A phenylalanine near the C-terminus of the target joins several leucines to form a hydrophobic patch, bordered by lysines and exposed strand backbone. The target is a cupin domain protein from the Bacteroidota/Chlorobiota group, and the binder is a nanobody. Every structure and binding outcome here comes from computation, with no experimental measurement behind it.

Target sequence: MDTIQEKILPKLLLLDKKDQHKVLRVTGEAGMSMPEHISTKEAVVIIQEGEATFEIDHKNYNLKKDDVFIIPAGAKHKLDIQSNFQAVVIMDIDSQIEFIN

Starting nanobody, numbered sequentially rather than by an antibody scheme: EVQLVESGGGLVQPGGSLRLSCAASGRAVSEIHMAWYRQAPGKGRELVAGINDIDVIGYADSVKGRFTISRDNAKNTLYLQMNSLRPEDTAVYYCVADEDTEEQTIDLALIRYDYWGQGTLVTVSS

In silico complex, binder last:
């Protein structure tokens, strides 16, 4: 029934958008992956639940609940979700998310 | 009901540039998922570039670095700036939209775009 693509991809939800910032929520289940991408400006990531492995500029980080991390502008990164995952991402209103492939 | 009208296609030499425009009505371009698709003669439709309501942007590998998708919210218009054009870019280009913004996906090629413009022909030839 389910295809490999349906269960691989996390969801992005817009939580709020004001003059200078937008705030997104990333959610996913164990085994999901967000493919390699960049944000054109810095992104602040706050882990609310679960664990994920982030590869950022070829370095691996295991991030979990209450971790806060800043992804530099233009840094290529991807994540692999290890357990029920929620994160808040705070971005400049003009920031864009560009996926590679 | 979303209506989409493309313009800006034409004949251009290899290495040239064109900007395609897609005038939208019925919904604000900043509130919906939008994309450009193209169909070359004898081939299926393929995603060229997409932008959704949270500014996730994606490009096909074949156009990355040469094409830029953008929108002008005041004019309610989507653009595709096409630089360094090649003969293989010859196709009918379609502006497309999906107004169901509760479907949040990061793979813009997986979105089912319900609204399609009539298409504008781009020919890249000497």

In the binder's CDR2, I54 rests against target L12, L14 and L24, and V56 against target I97 and F99, while D55 and I57 pair their backbones with target I97. From CDR3, Q104 and I106 reach the same patch. Each trial changes the binder and is compared with the reference, the best design so far.

Trial 1 makes the change I54Q, replacing the isoleucine that lies on target L12, L14 and L24. Predicted binding is greatly reduced. The variant cannot be placed reliably on the target, so its contacts are unknown, but a polar amide is probably a poor partner for leucines.

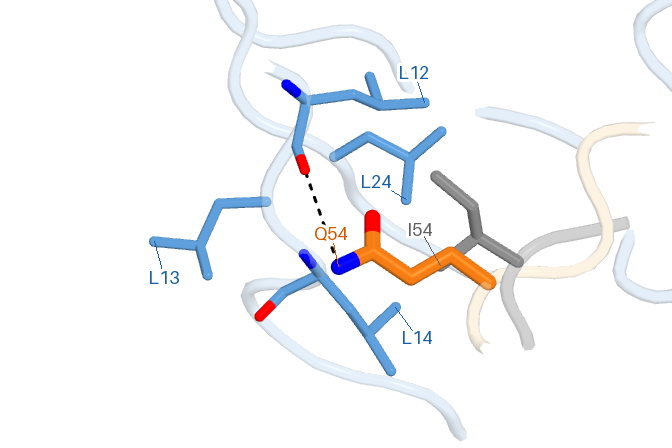
I54Q beside target L12, L13, L14 and L24, with the old side chain gray, the new one orange and target residues blue. Each close-up shows one of several predicted models, with close polar atoms joined by dashes; the text follows the consensus of the predictions, so the two can differ.

Trial 2 is D55L/V56R. D55 forms a salt bridge with target K22 and touches Q96, and V56 covers target I97 and F99. The pair is expected to hurt badly. No dependable pose emerges. Pushing a charged arginine onto hydrophobic surface is a plausible cause, although the two changes cannot be separated.

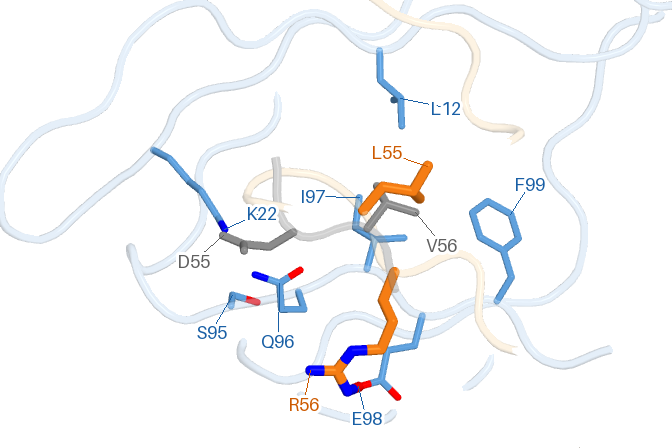
D55L/V56R with nearby target residues, including K22, Q96, I97 and F99.

Trial 3, E102S, alters a CDR3 glutamate that has no stable contact with the target. The variant is predicted to bind more tightly and becomes the reference. S102 only grazes target L13, but hydrogen bonds appear elsewhere, from the I54 backbone to target K22 and from Q104 to the backbone of target L14. The benefit may be indirect, with a small neutral residue letting the loops settle.

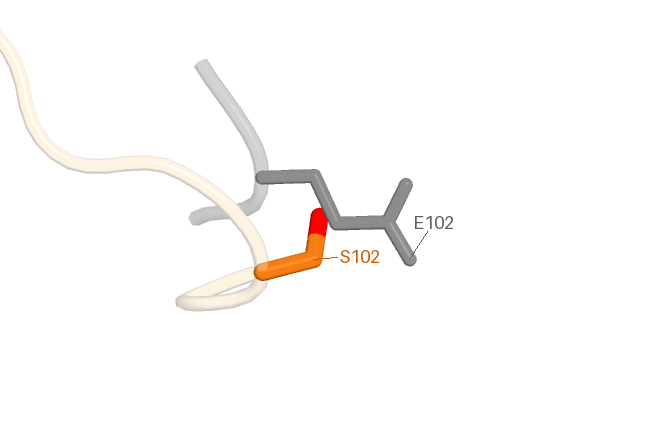
E102S, with no target residue near enough to be drawn.

In trial 4, I54R replaces the side chain on target L12, L14 and L24, at a position whose backbone now bonds to target K22. The variant is predicted to bind far more weakly. Its placement is too uncertain to give contacts. As with glutamine, the likely problem is a polar group among leucines, here with added charge and length.

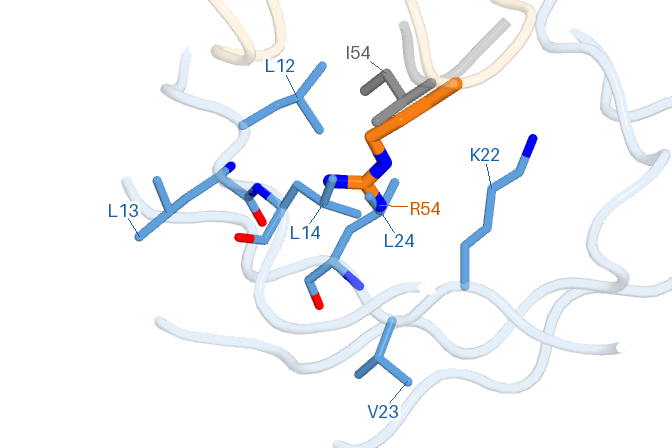
I54R overlaid on the earlier design's pose, near target L12, L14, K22 and L24.

Trial 5 combines I106M/L110Y in CDR3. I106 nestles among target L9, L12, M34, P35 and F99, while L110 just brushes target E6. Predicted binding is reduced. Y110 lies against E6 and hydrogen-bonds to it, but M106 loses L9 and P35. Possibly a flexible methionine fills this site less well than a branched isoleucine, though neither change is tested alone.

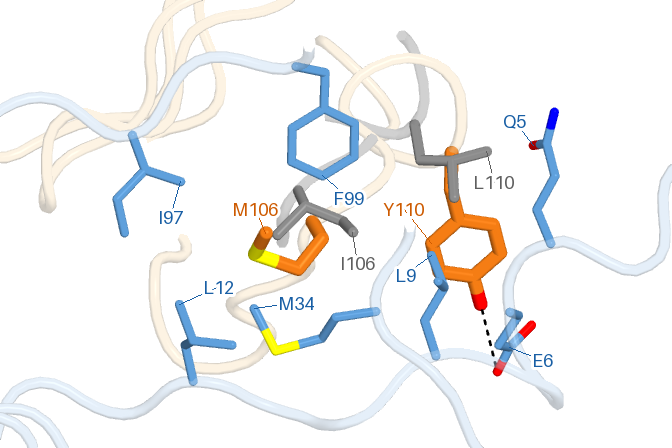
I106M/L110Y among target residues including E6, L9, L12, M34 and F99.

Trial 6, E31D, shortens a CDR1 glutamate that makes no lasting target contact. This is expected to help, and the change is carried forward. D31 forms a salt bridge with target K17. Since the charge is the same, the gain probably comes from geometry: the shorter, less mobile side chain holds its carboxylate where the lysine can meet it.

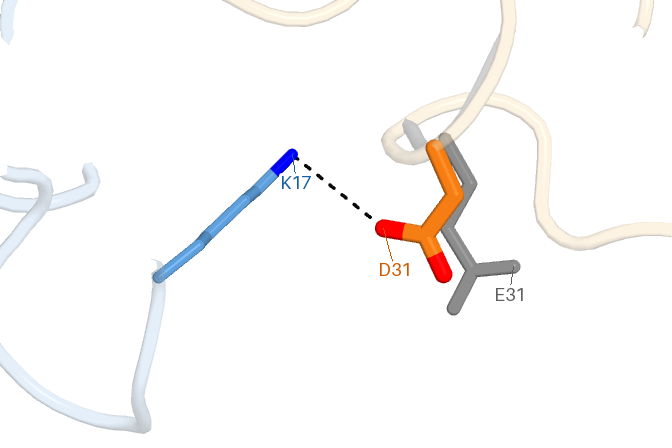
E31D and target K17.

Trial 7 is G58N/Q104G. G58 has no consistent partner, whereas Q104 touches target L12 and L14 and hydrogen-bonds to the L14 backbone. Predicted binding is improved, and both changes enter the reference. G104 now bonds backbone to backbone with target L12, N58 skims target F99, and binder D53 loses a backbone hydrogen bond to target K17. Removing a side chain may let CDR3 approach the target strand, but the credit belongs to the pair.

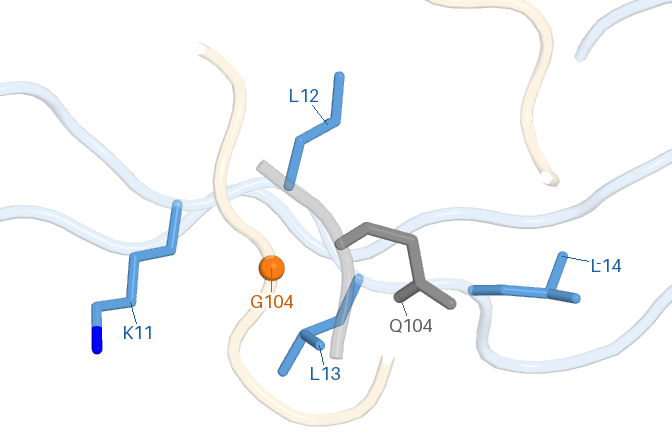
Q104G alongside target K11, L12, L13 and L14.

Trial 8, D53G/E103L, replaces two acidic residues with only faint contacts, D53 to target L14 and K17, and E103 to target K11 and L13. Together they are expected to hurt severely. L103 reaches target E6, and binder T105 and L110 meet target Q5. Meanwhile target K17 loses both its salt bridge with D31 and a hydrogen bond with the S30 backbone. The binder seems to shift toward the target's N-terminal residues at the expense of CDR1.

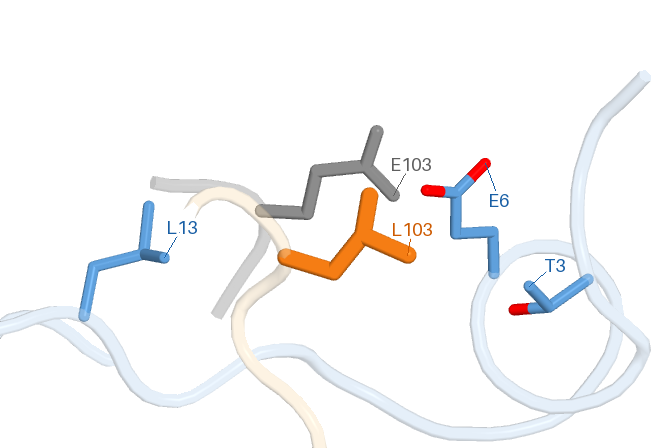
E103L with target T3, E6 and L13.

Trial 9, D55N, removes the charge that pairs with target K22. Predicted binding is essentially unchanged, so the reference keeps D55. N55 retains the contact with target Q96 and the backbone pairing with I97, and exchanges the salt bridge for a hydrogen bond to the backbone of target S95. Binder S30 loses its bond to target K17. The K22 salt bridge therefore appears replaceable.

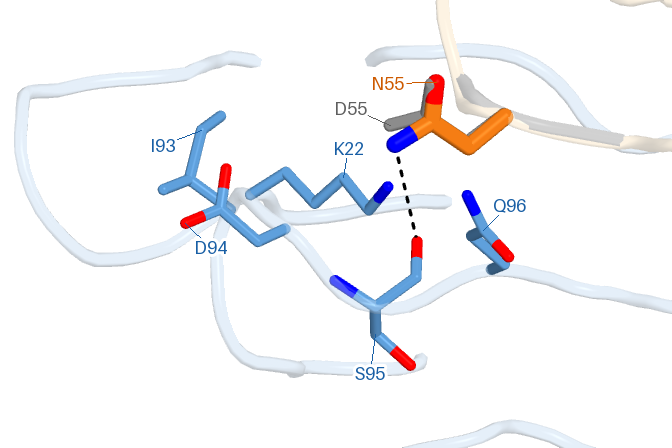
D55N near target K22 and the stretch from I93 to Q96.

Trial 10 makes S102D/G104N, where S102 lightly touches target L13 and G104 pairs with the backbone of target L12. The variant is predicted to bind more weakly. Both contacts survive, and N104 adds packing against L12, so the contacts do not explain the loss. Restoring a negative charge at 102 may contribute, given that serine outperforms glutamate there.

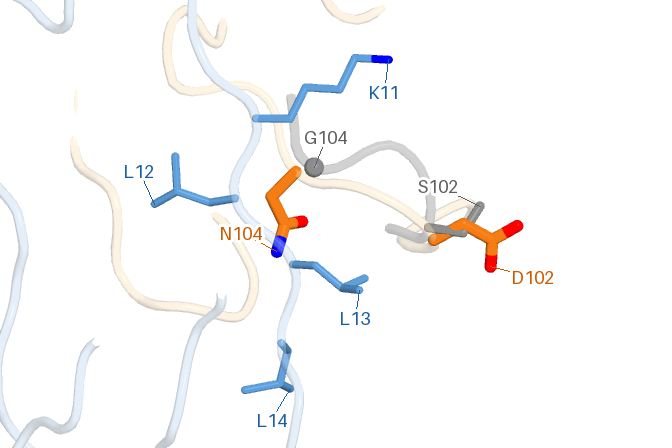
S102D/G104N beside the target strand from K11 to L14.

Trial 11 is D53L/I57V. D53 sits at the fringe of target L14 and K17, and I57 lies along target Q96 and E98 while pairing with I97. Predicted binding is sharply reduced. V57 keeps those contacts and L53 settles on L14, but the D31 salt bridge and the I54 bond to target K22 disappear, and binder R71 comes close to the like-charged target K17. Both trials that remove D53 lose that salt bridge, suggesting that this aspartate helps accommodate K17, although each includes a second change.

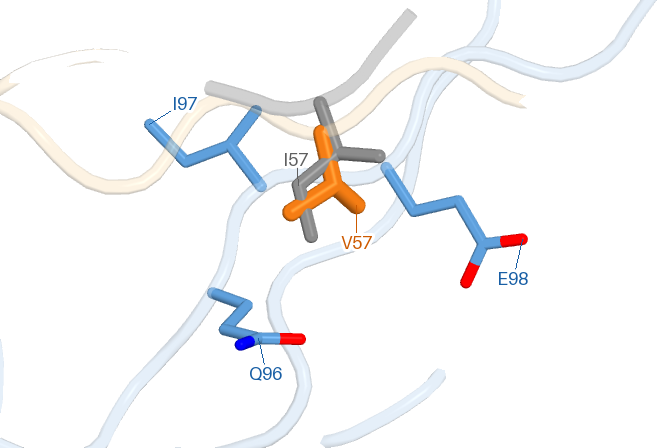
I57V against target Q96, I97 and E98.

In trial 12, G104W puts the largest side chain on the glycine paired with target L12. It is expected to hurt a great deal. W104 touches L12 and hydrogen-bonds to its backbone, but the backbone-to-backbone pairing is gone. Binder I106 also loses L12, and I54 loses its bond to target K22. The bulky ring probably displaces its neighbours.

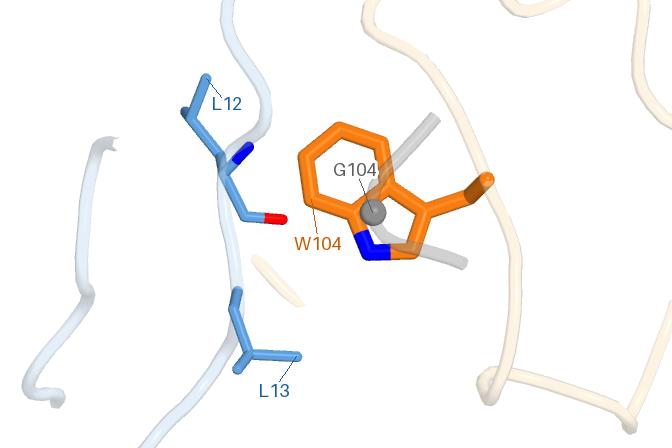
G104W near target L12 and L13, with the old binder overlaid on the new pose.

Trial 13, I54E, places an acid where isoleucine meets target L12, L14 and L24. Much weaker binding is predicted. E54 still touches those leucines, adds target L13 and hydrogen-bonds to the L13 and L14 backbones, while binder S30 loses its bond to target K17. The new bonds probably cannot repay the cost of stripping water from a carboxylate. More contacts need not mean a better interface.

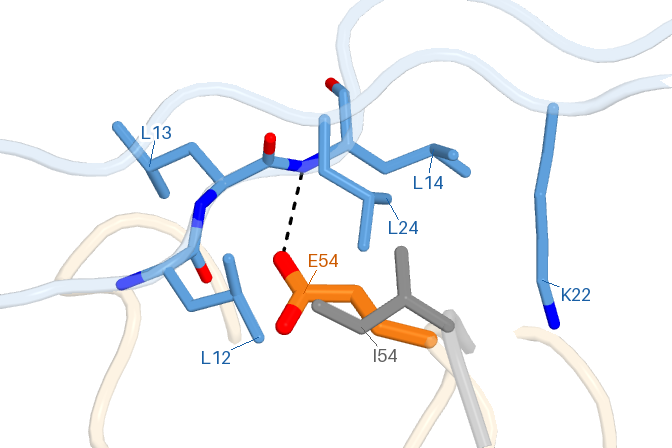
I54E among target L12, L13, L14, K22 and L24.

Trial 14 pairs N52S/D55Q. N52 has no persistent target contact, and D55 engages target K22, Q96 and I97. The variant is predicted to bind more tightly and takes over as the reference. S52 still has no regular partner. Q55 gives up the salt bridge, keeps Q96 and I97, and hydrogen-bonds to the backbone of target I93. Glutamine's extra reach may suit this loop, though an indirect effect of S52 cannot be excluded.

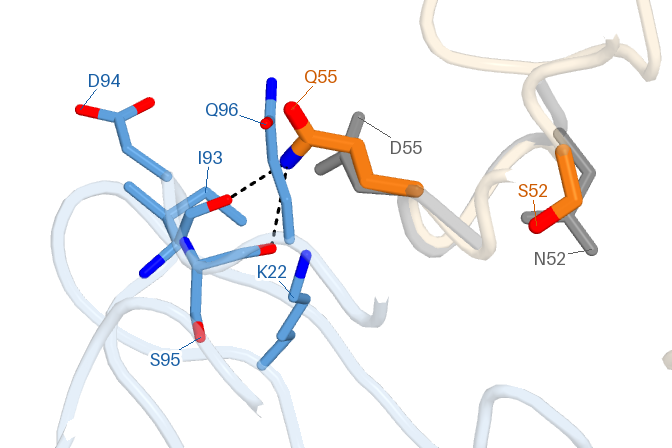
N52S/D55Q with target K22 and I93 through Q96.

Trial 15, I54L, swaps in an isomer at the contact with target L12, L14 and L24. Predicted binding is reduced, though less severely than with the polar replacements. L54 keeps every contact, including the backbone bond to target K22, and adds target L13. The contacts offer no explanation; perhaps isoleucine's branch near the backbone better supports the local shape.

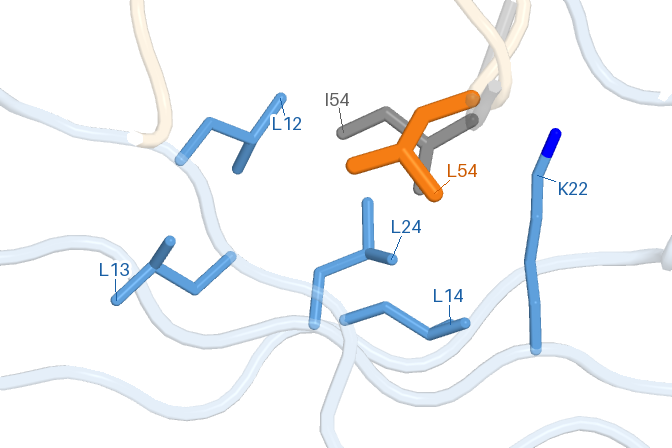
I54L facing target L12, L13, L14, K22 and L24.

Trial 16 is I54L/Q55D, changing both the isoleucine on the target's leucines and the glutamine bonded to target I93. The combination is expected to hurt. D55 regains the salt bridge with target K22, while L54 covers the leucines but lacks the backbone bond to that lysine. I54L is already unfavorable alone, so the salt bridge evidently does not rescue it.

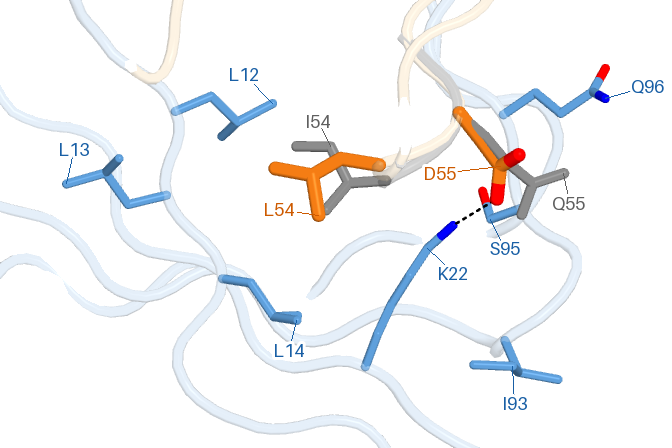
I54L/Q55D with target residues including L12, L14, K22, I93 and Q96.

Trial 17, G104H, adds a ring at the position whose backbone pairs with target L12. This variant is predicted to bind more weakly. H104 leans on target L12 and L14, and binder I106 gains target P35, but the backbone hydrogen bond is lost. Side-chain packing here seems a poor exchange for the close approach that glycine allows.

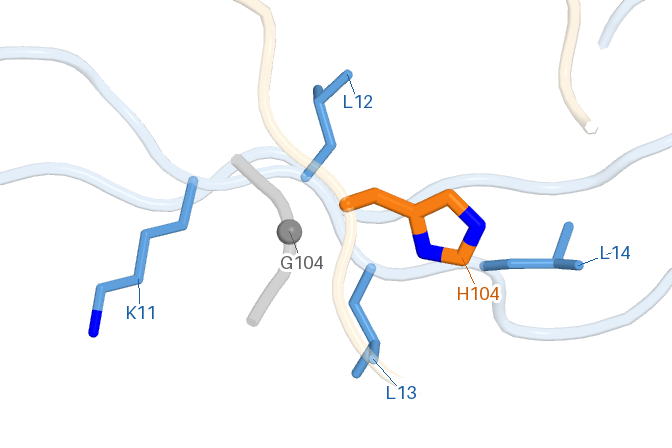
G104H next to target K11, L12, L13 and L14.

Trial 18 makes Q55T/G104Y, where Q55 bonds to the backbone of target I93 and G104 to that of target L12. Predicted binding is greatly reduced. T55 hydrogen-bonds to target K22 instead of I93, and Y104 keeps the backbone pairing while resting on L12. Binder I57, however, loses a backbone bond with target F99. Bulk at 104 is a likely contributor, given tryptophan and histidine, but threonine may share the blame.

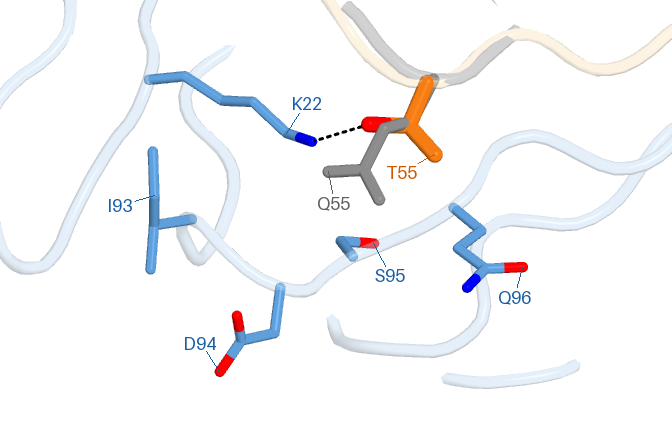
Q55T near target K22, I93, D94, S95 and Q96.

The best design of the series is the one from trial 14. It carries E31D/N52S/D55Q/G58N/E102S/Q104G and is predicted to bind far more tightly than the start, with a confidently modelled interface.

Final sequence: EVQLVESGGGLVQPGGSLRLSCAASGRAVSDIHMAWYRQAPGKGRELVAGISDIQVINYADSVKGRFTISRDNAKNTLYLQMNSLRPEDTAVYYCVADEDTSEGTIDLALIRYDYWGQGTLVTVSS

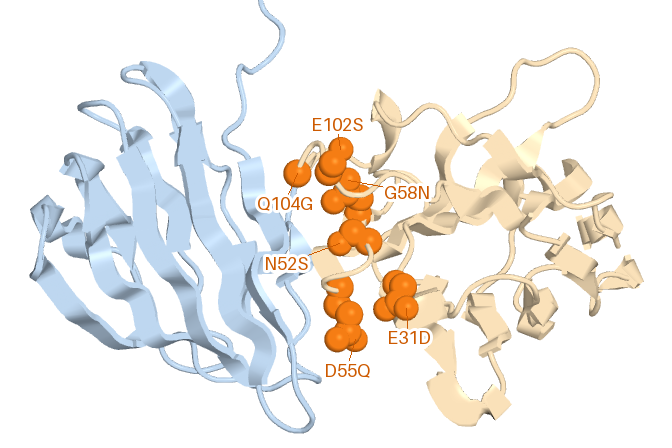
The whole final complex, with the target pale blue, the binder pale orange and side chains that differ from the start as orange spheres.

For this target, the predictions favor a hydrophobic center held in register by backbone hydrogen bonds. Binder position 54 does best as isoleucine, lying on target L12, L14 and L24. Binder V56 covers target I97 and F99, and I106 covers target L9, L12, M34 and F99. The backbones of Q55 and I57 pair with target I97, I57 also pairs with target F99, and G104 pairs with target L12.

Around that center, the predictions favor aspartate at 31 for target K17, supported by the S30 backbone, and a small neutral serine at 102. Position 55 accepts an acid or an amide, and in the best design glutamine, accompanied by S52, reaches the backbone of target I93. Framework K64 extends the interface to target I100 and N101. The predictions argue most clearly against polar or charged residues at 54 and bulky rings at 104. On the weaker evidence of paired changes, they also discourage removing D53, putting a charge at 56 or replacing I106 with methionine.